Shaping a nanobody against ribosomal protein L29

The target was 50S ribosomal protein L29, a component of the large ribosomal subunit, from an unclassified bacterium of candidate division NC10.

Its sequence, possibly a single domain of the protein, was: MAGIPGNPLGYARDIAEGNAPFTLLQLKMMTPEELKRVFANINIVLREVRTTAVVAHDIEGMRRRAHKLQRLNTALLLLGTHAKKLRIAL

The starting nanobody (VHH) was: EVQLVESGGGVVQPGGSLRLSCAASGFTLSTQNMYWYRQAAGIERELIASINRDGRTGYVDSVKGRFTISRDNSENTMYLQMNSLRAEDTGLYYCAALLSSRDAIGFYWGQGTLVTVSS

The site combined helical target residues, including Y11, L25, Q26, M29, E34, R37 and V38, with loop residues such as P5 to P8, N19 to P21 and M30. Numbering runs sequentially along each chain and follows no antibody scheme. Every structure and every shift in binding described here came from computation, and none from experiment. All swaps were in the nanobody, and each variant was compared with the parent sequence, meaning the best design up to that point.

R102->P, in CDR3, was predicted to bind more tightly. The starting nanobody had no reliable placement on the target, whereas this variant settled with the backbone of P102 hydrogen-bonded to target R37. Removing a positive charge near that arginine may have helped, as may a more compact side chain. The variant became the parent sequence.

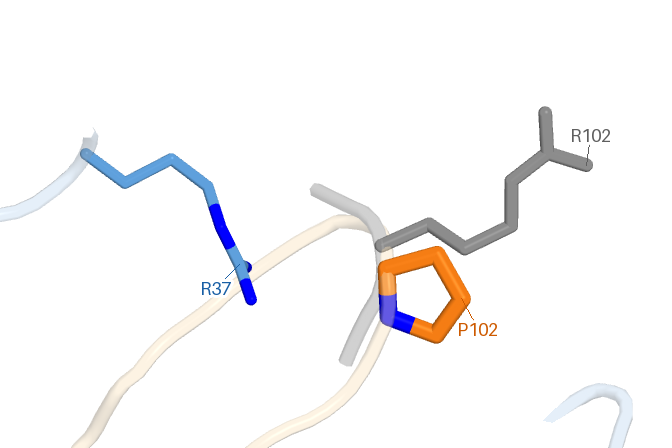
R102->P beside target R37, with the old side chain in gray, the new one in orange and the target in blue. Throughout, dashed lines are the polar contacts of just the one model drawn; some don't hold up in repeat predictions, and the text doesn't count them.

F107->H, also in CDR3, was expected to hurt. The phenylalanine had rested against target Y11, A20 and P21, and with histidine the model could not place the nanobody reliably. That patch is largely nonpolar, so a smaller, more polar ring probably suited it less well. F107 stayed.

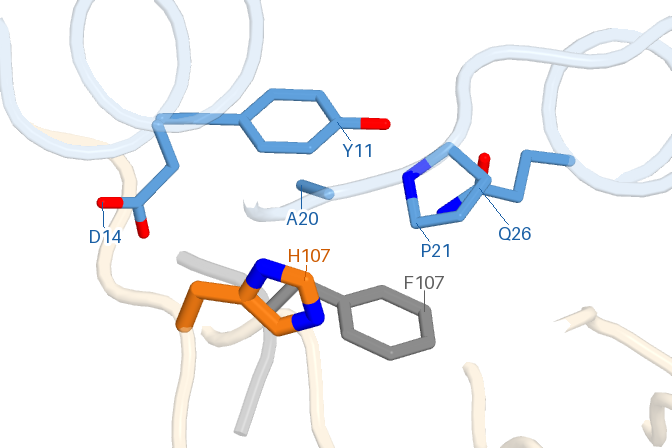
F107->H with target Y11, D14, A20, P21 and Q26.

With N33->P/I105->F/F107->Y, predicted affinity decreased sharply. In the parent sequence, N33 in CDR1 had lain against target M29 and hydrogen-bonded to its backbone. In CDR3, I105 had contacted target Y11, E34 and R37, while F107 covered its nonpolar patch. The variant had no convincing binding mode, and the loss could not be assigned to any one swap.

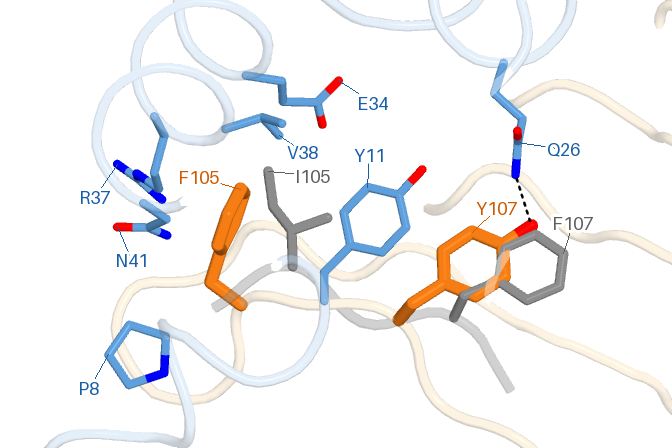
I105->F and F107->Y among target residues including Y11, E34, R37 and V38.

P102->N was less likely to bind, by the model, and its position on the target became uncertain. Proline's hydrogen bond to target R37 had come from the backbone, which asparagine could also supply in principle. The difference may therefore have lain in the loop shape or polarity that each side chain brought.

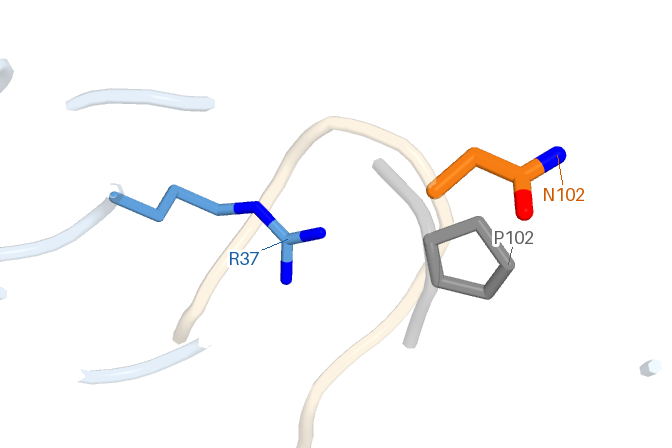
P102->N next to target R37.

S50->N, in CDR2, was expected to be a much weaker binder. Serine had sat against target M29, and no dependable complex emerged with asparagine. A plausible reading is that the space beside the methionine was too tight for an amide.

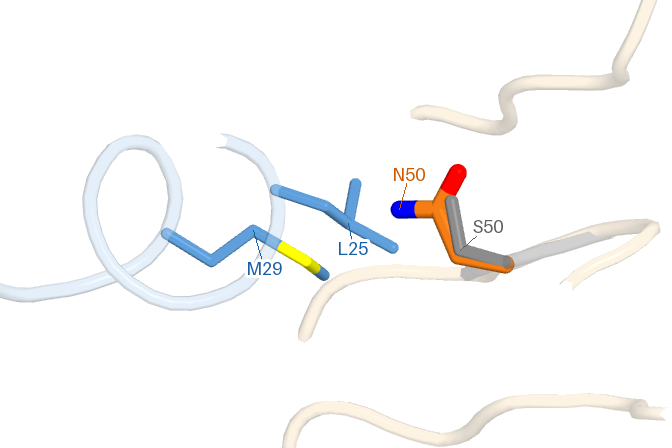
S50->N laid onto the parent's pose, with target L25 and M29.

R53->P/L99->S/I105->F was predicted to bind far more weakly. R53 in CDR2 had formed a salt bridge with target E34, L99 in CDR3 had leaned on target I4, and I105 had met target Y11, E34 and R37. The variant could not be docked with confidence. Proline cannot replace a charge pair, which made the first swap a reasonable suspect, though it was not isolated.

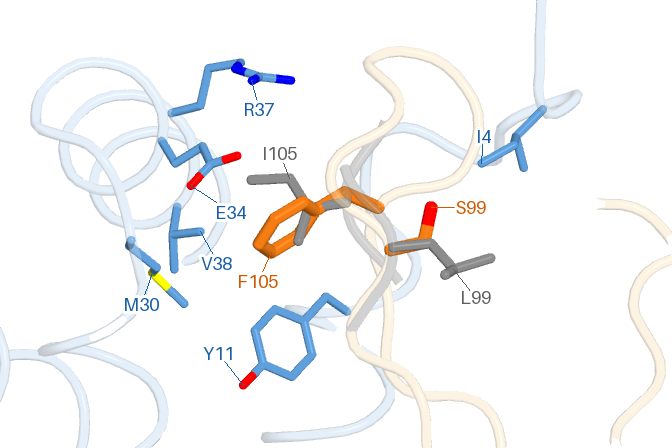
I105->F and L99->S laid onto the parent's pose, near target I4, Y11, E34 and R37.

I51->F/N52->M/A104->L was expected to hurt badly. In CDR2, I51 had only grazed target M29 while N52 pressed against it, and A104 in CDR3 had fitted against target G6. All three side chains grew, so crowding was possible, but there was no trustworthy structure to show where.

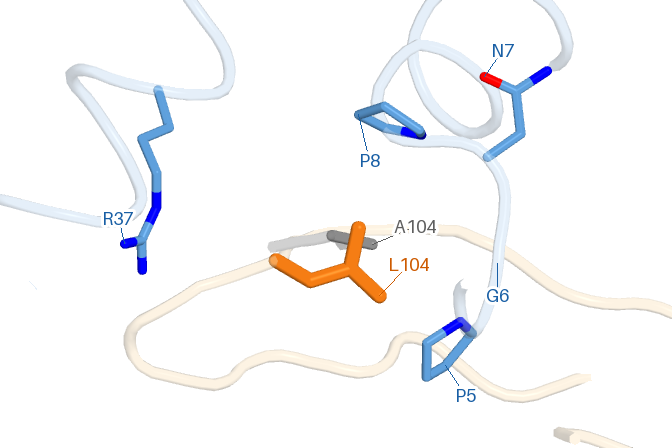
A104->L with target P5, G6, N7, P8 and R37.

For G26->P/L98->I/P102->L, predicted affinity fell steeply. The nanobody's G26, in CDR1, had brushed target I4, L98 in CDR3 had packed against target Y11, and P102 had made its backbone bond to target R37. No clear pose survived. Adding one proline and removing another could have reshaped the loops, while isoleucine changed the branching at a packing position.

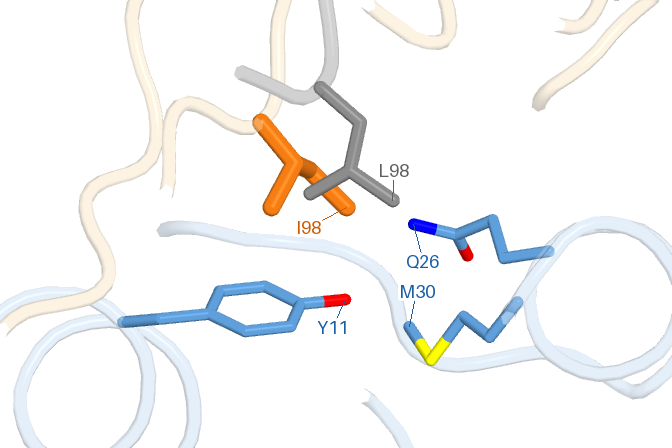
L98->I with target Y11, Q26 and M30.

L99->W made the nanobody much less likely to bind, by the model. Leucine had packed against target I4, and the tryptophan variant found no settled orientation. Both residues are hydrophobic, so the bulk of the indole was the likelier problem.

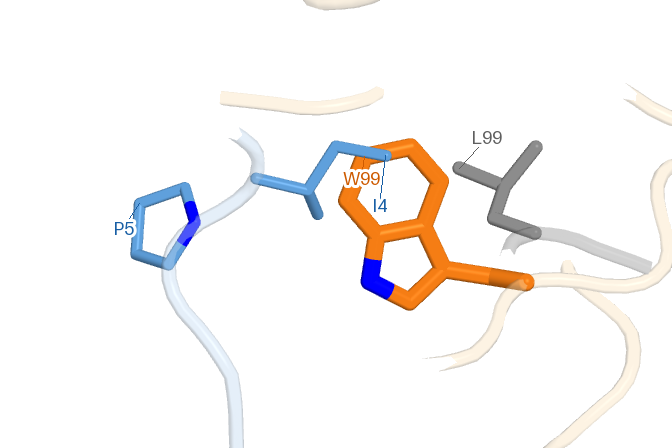
L99->W laid onto the parent's pose, beside target I4 and P5.

With L99->V, predicted affinity increased. Valine made only glancing contact with target I4, less than leucine had, but neighbouring L98 gained packing against target M30. A shorter hydrophobic side chain may have let this part of CDR3 seat better, trading a local contact for a more useful one next door. V99 was carried forward.

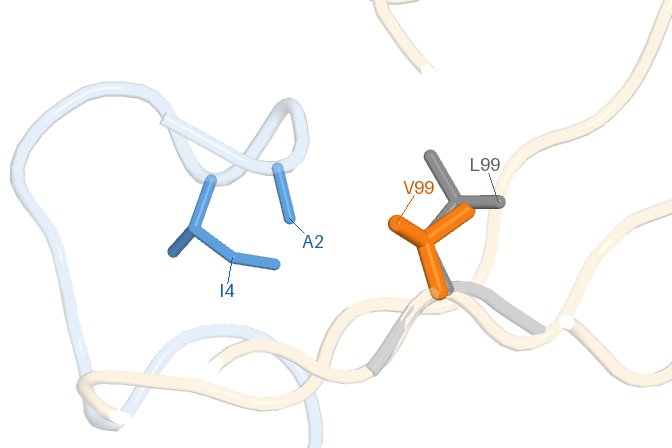
L99->V beside target A2 and I4.

N33->P/S101->T/A104->Q was predicted to bind much more tightly. P33 gave up asparagine's hydrogen bond to the backbone of target M29 but still packed on that residue. The nanobody's R53 now bonded to the same backbone, while S50 lost its packing there. In CDR3, positions 101 and 104 kept their backbone bonds to target R37, and the longer Q104 also reached target N7, lying against it and hydrogen-bonding to its backbone. The new polar contacts could explain the gain, although no swap could be credited separately. All three entered the parent sequence.

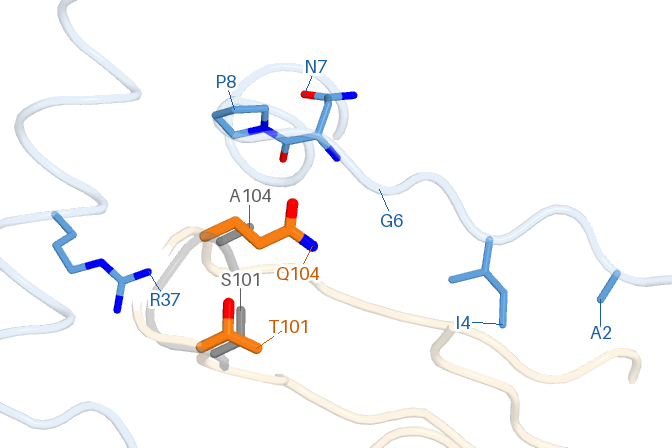
A104->Q and S101->T with target residues including G6, N7, P8 and R37.

Q32->Y/Q104->F/F107->Y was expected to be a far weaker binder, and its placement was unreliable. Q32 in CDR1 had made no consistent target contact. Phenylalanine at 104 could not reproduce glutamine's side-chain bond to target N7, and tyrosine at 107 added a hydroxyl to the ring that had faced target Y11, A20 and P21. Any of the swaps might have contributed.

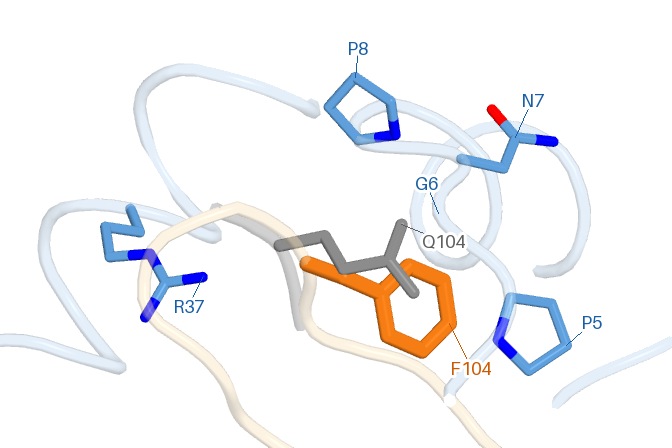
Q104->F with target P5 to P8 and R37.

I105->F/G106->V was expected to help. In the parent sequence, I105 by now packed against target E34 and V38, and G106 scarcely reached target Y11. F105 nestled among target P8, Y11, R37 and V38, with main-chain hydrogen bonds to the backbone of target N7, G10 and Y11, while V106 packed against N7. The nanobody's D103 gained a backbone-to-backbone bond with target N7 as Q104 lost its bond there, and S50 returned to target M29.

The ring may have filled the space better while valine steadied a flexible stretch of loop. F105 had earlier appeared in two unfavourable combinations, so its value apparently depended on its surroundings or had been masked by other swaps. Both changes were kept.

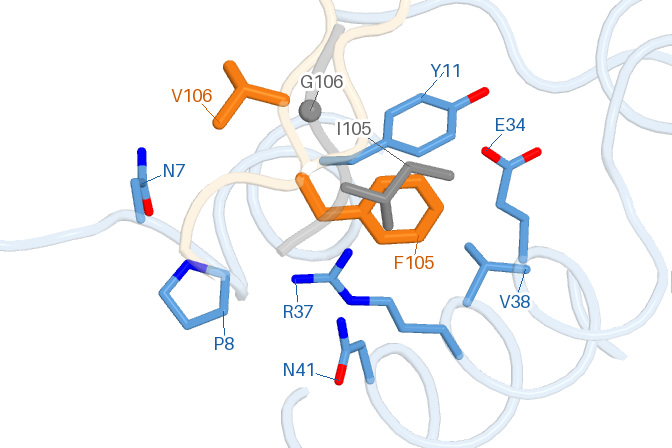
I105->F and G106->V among target N7, P8, Y11, E34, R37, V38 and N41.

Predicted affinity decreased greatly with S50->T/L98->Q, and the model gave no firm complex. S50 had contacted target M29, and L98 had lain against target Y11 and M30. Threonine added bulk where asparagine had already fared poorly, and glutamine put a polar group into a hydrophobic contact, so either could have been responsible.

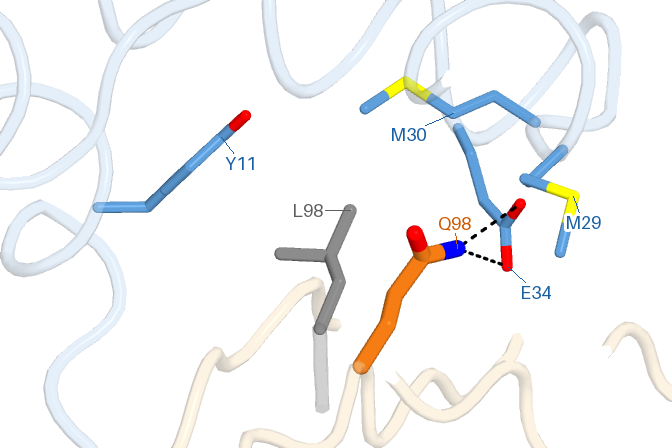
L98->Q with target Y11, M29, M30 and E34.

Y35->S/S100->Y/Q104->Y was far less likely to bind, by the model. Y35 in CDR1 had covered target L25, Q26 and M29, S100 in CDR3 had hydrogen-bonded to target E34 and R37, and Q104 had rested on target N7. The variant lacked a credible pose. It removed a well-used ring and put another where a small hydroxyl had served, so both a cavity and a clash were plausible.

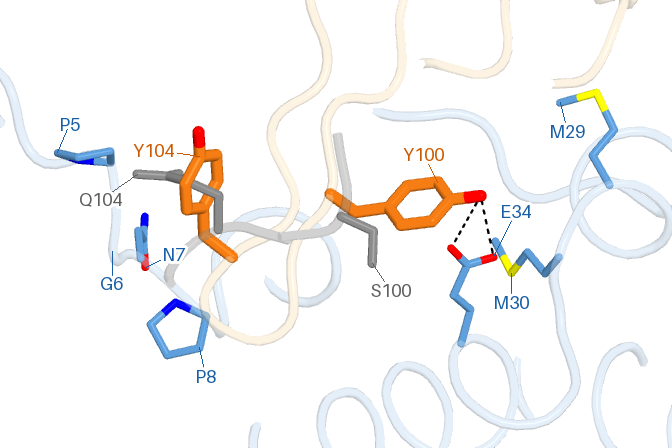
Q104->Y and S100->Y with target residues including N7, P8, M30 and E34.

L98->V was predicted to bind much more weakly. The nanobody still docked, but valine kept no steady hold on the target where leucine had reached Y11 and M30. Q104 also came away from target N7, and new packing of F105 on target E34 did not compensate. This single swap suggested that position 98 needed leucine's reach, even though the same shortening had been favoured at 99.

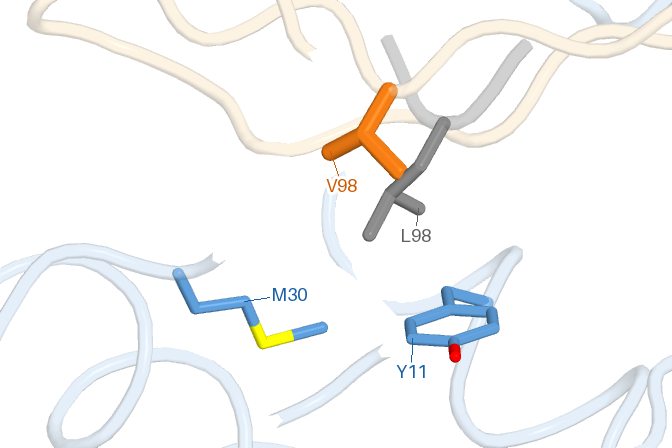
L98->V with target Y11 and M30.

I51->V/P102->A left predicted affinity essentially unchanged. Valine skimmed target M29 as isoleucine had, alanine preserved the backbone bond to target R37, and Q104 regained a backbone bond to that arginine. Proline's ring thus seemed dispensable in this background, with another compact nonpolar residue able to serve. The parent sequence was retained.

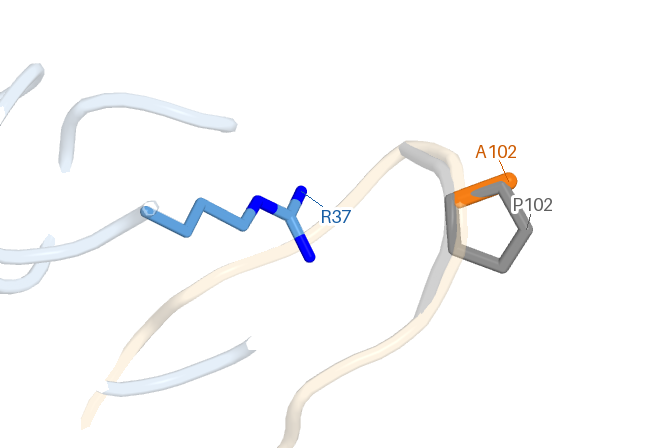
P102->A beside target R37.

P33->A/Q104->A/V106->G was expected to hurt considerably. A33 still packed against target M29, but the packing of Q104 and V106 on target N7 dwindled to faint contacts, A104 with target N7, P8 and R37, and G106 with target Y11. P102 also lost its bond to target R37, and F105 its packing on target P8. The pattern pointed to a loosened CDR3, without excluding an effect at position 33.

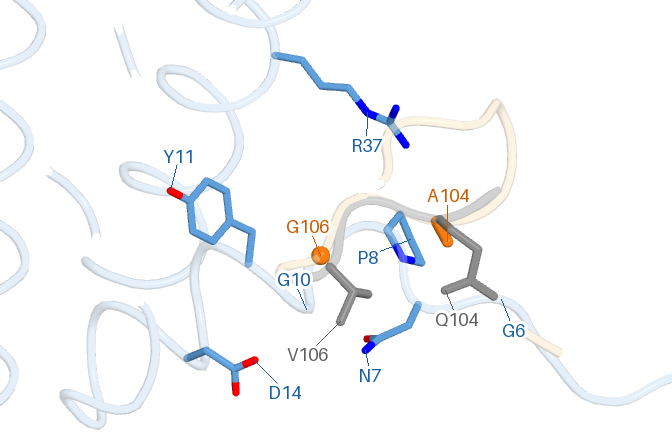
Q104->A and V106->G with target residues including N7, P8, Y11 and R37.

I51->F was predicted to bind about as well as the parent sequence, and was not adopted. Either side chain made only marginal contact with target M29, and added packing of F105 on target E34 brought no evident benefit. This tolerance hinted that the earlier loss with I51->F/N52->M/A104->L owed more to the other swaps, although the background had since changed.

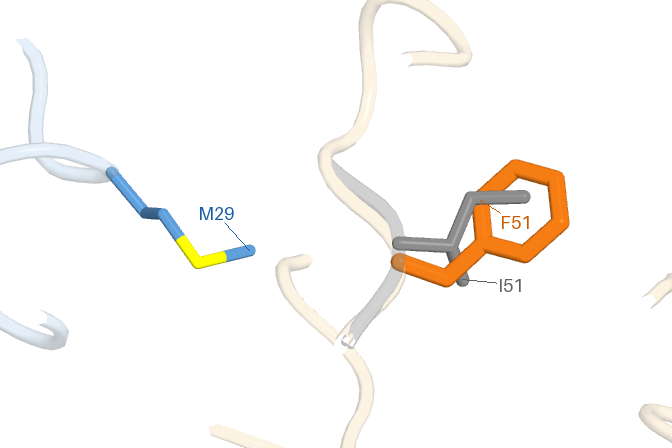
I51->F near target M29.

The best design overall carried N33->P/L99->V/S101->T/R102->P/A104->Q/I105->F/G106->V. It had a confidently modelled interface and was expected to be a far stronger binder than the starting nanobody.

Its sequence was: EVQLVESGGGVVQPGGSLRLSCAASGFTLSTQPMYWYRQAAGIERELIASINRDGRTGYVDSVKGRFTISRDNSENTMYLQMNSLRAEDTGLYYCAALVSTPDQFVFYWGQGTLVTVSS

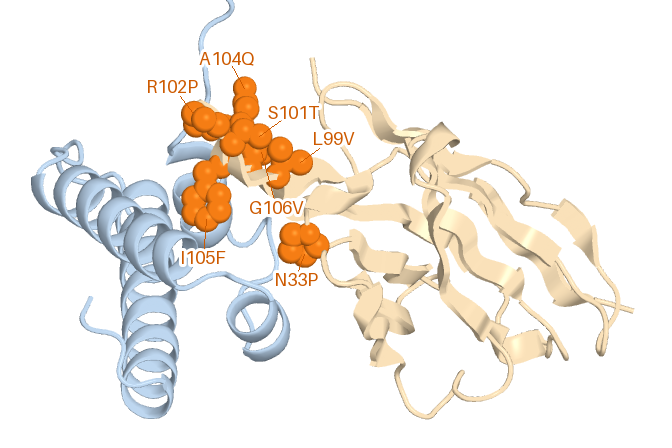
The whole final complex, with the target in pale blue, the nanobody in pale orange and the side chains that differ from the start as orange spheres.

The predictions favoured a binder whose CDR3 combined hydrophobic packing with backbone hydrogen bonds. Around target Y11, that meant leucine at 98, long enough to reach target M30 as well, phenylalanine at 107 against target A20 and P21, and phenylalanine at 105 together with valine at 106. The nanobody's residues 103 to 106, with glutamine at 104, gathered around target N7. A small hydroxyl at 100 served target E34 and R37, and the backbones of 101 and 102 also held that arginine, with proline or alanine suitable at 102. Valine was the preferred residue among those tried at 99.

A second cluster surrounded target M29, made of the nanobody's P33, aromatic Y35, small S50, N52 and R53, whose positive charge paired with target E34. The framework contributed too, though it was never varied: Y37 hydrogen-bonded to target Q26, L47 lay against target L25, and W109 met target P21 and the backbone of N19. Nanobody position 51 accepted hydrophobic residues of different sizes.

On the clearest evidence, that from single swaps, the predictions favoured avoiding asparagine at 50, a shortened side chain at 98, a bulky ring at 99, arginine or asparagine at 102, and histidine at 107. Replacing Y35, N52, R53 or S100 also looked risky, but those positions were changed only alongside others, and a swap seen in a poor combination could still belong in a better design, as P33 and F105 did.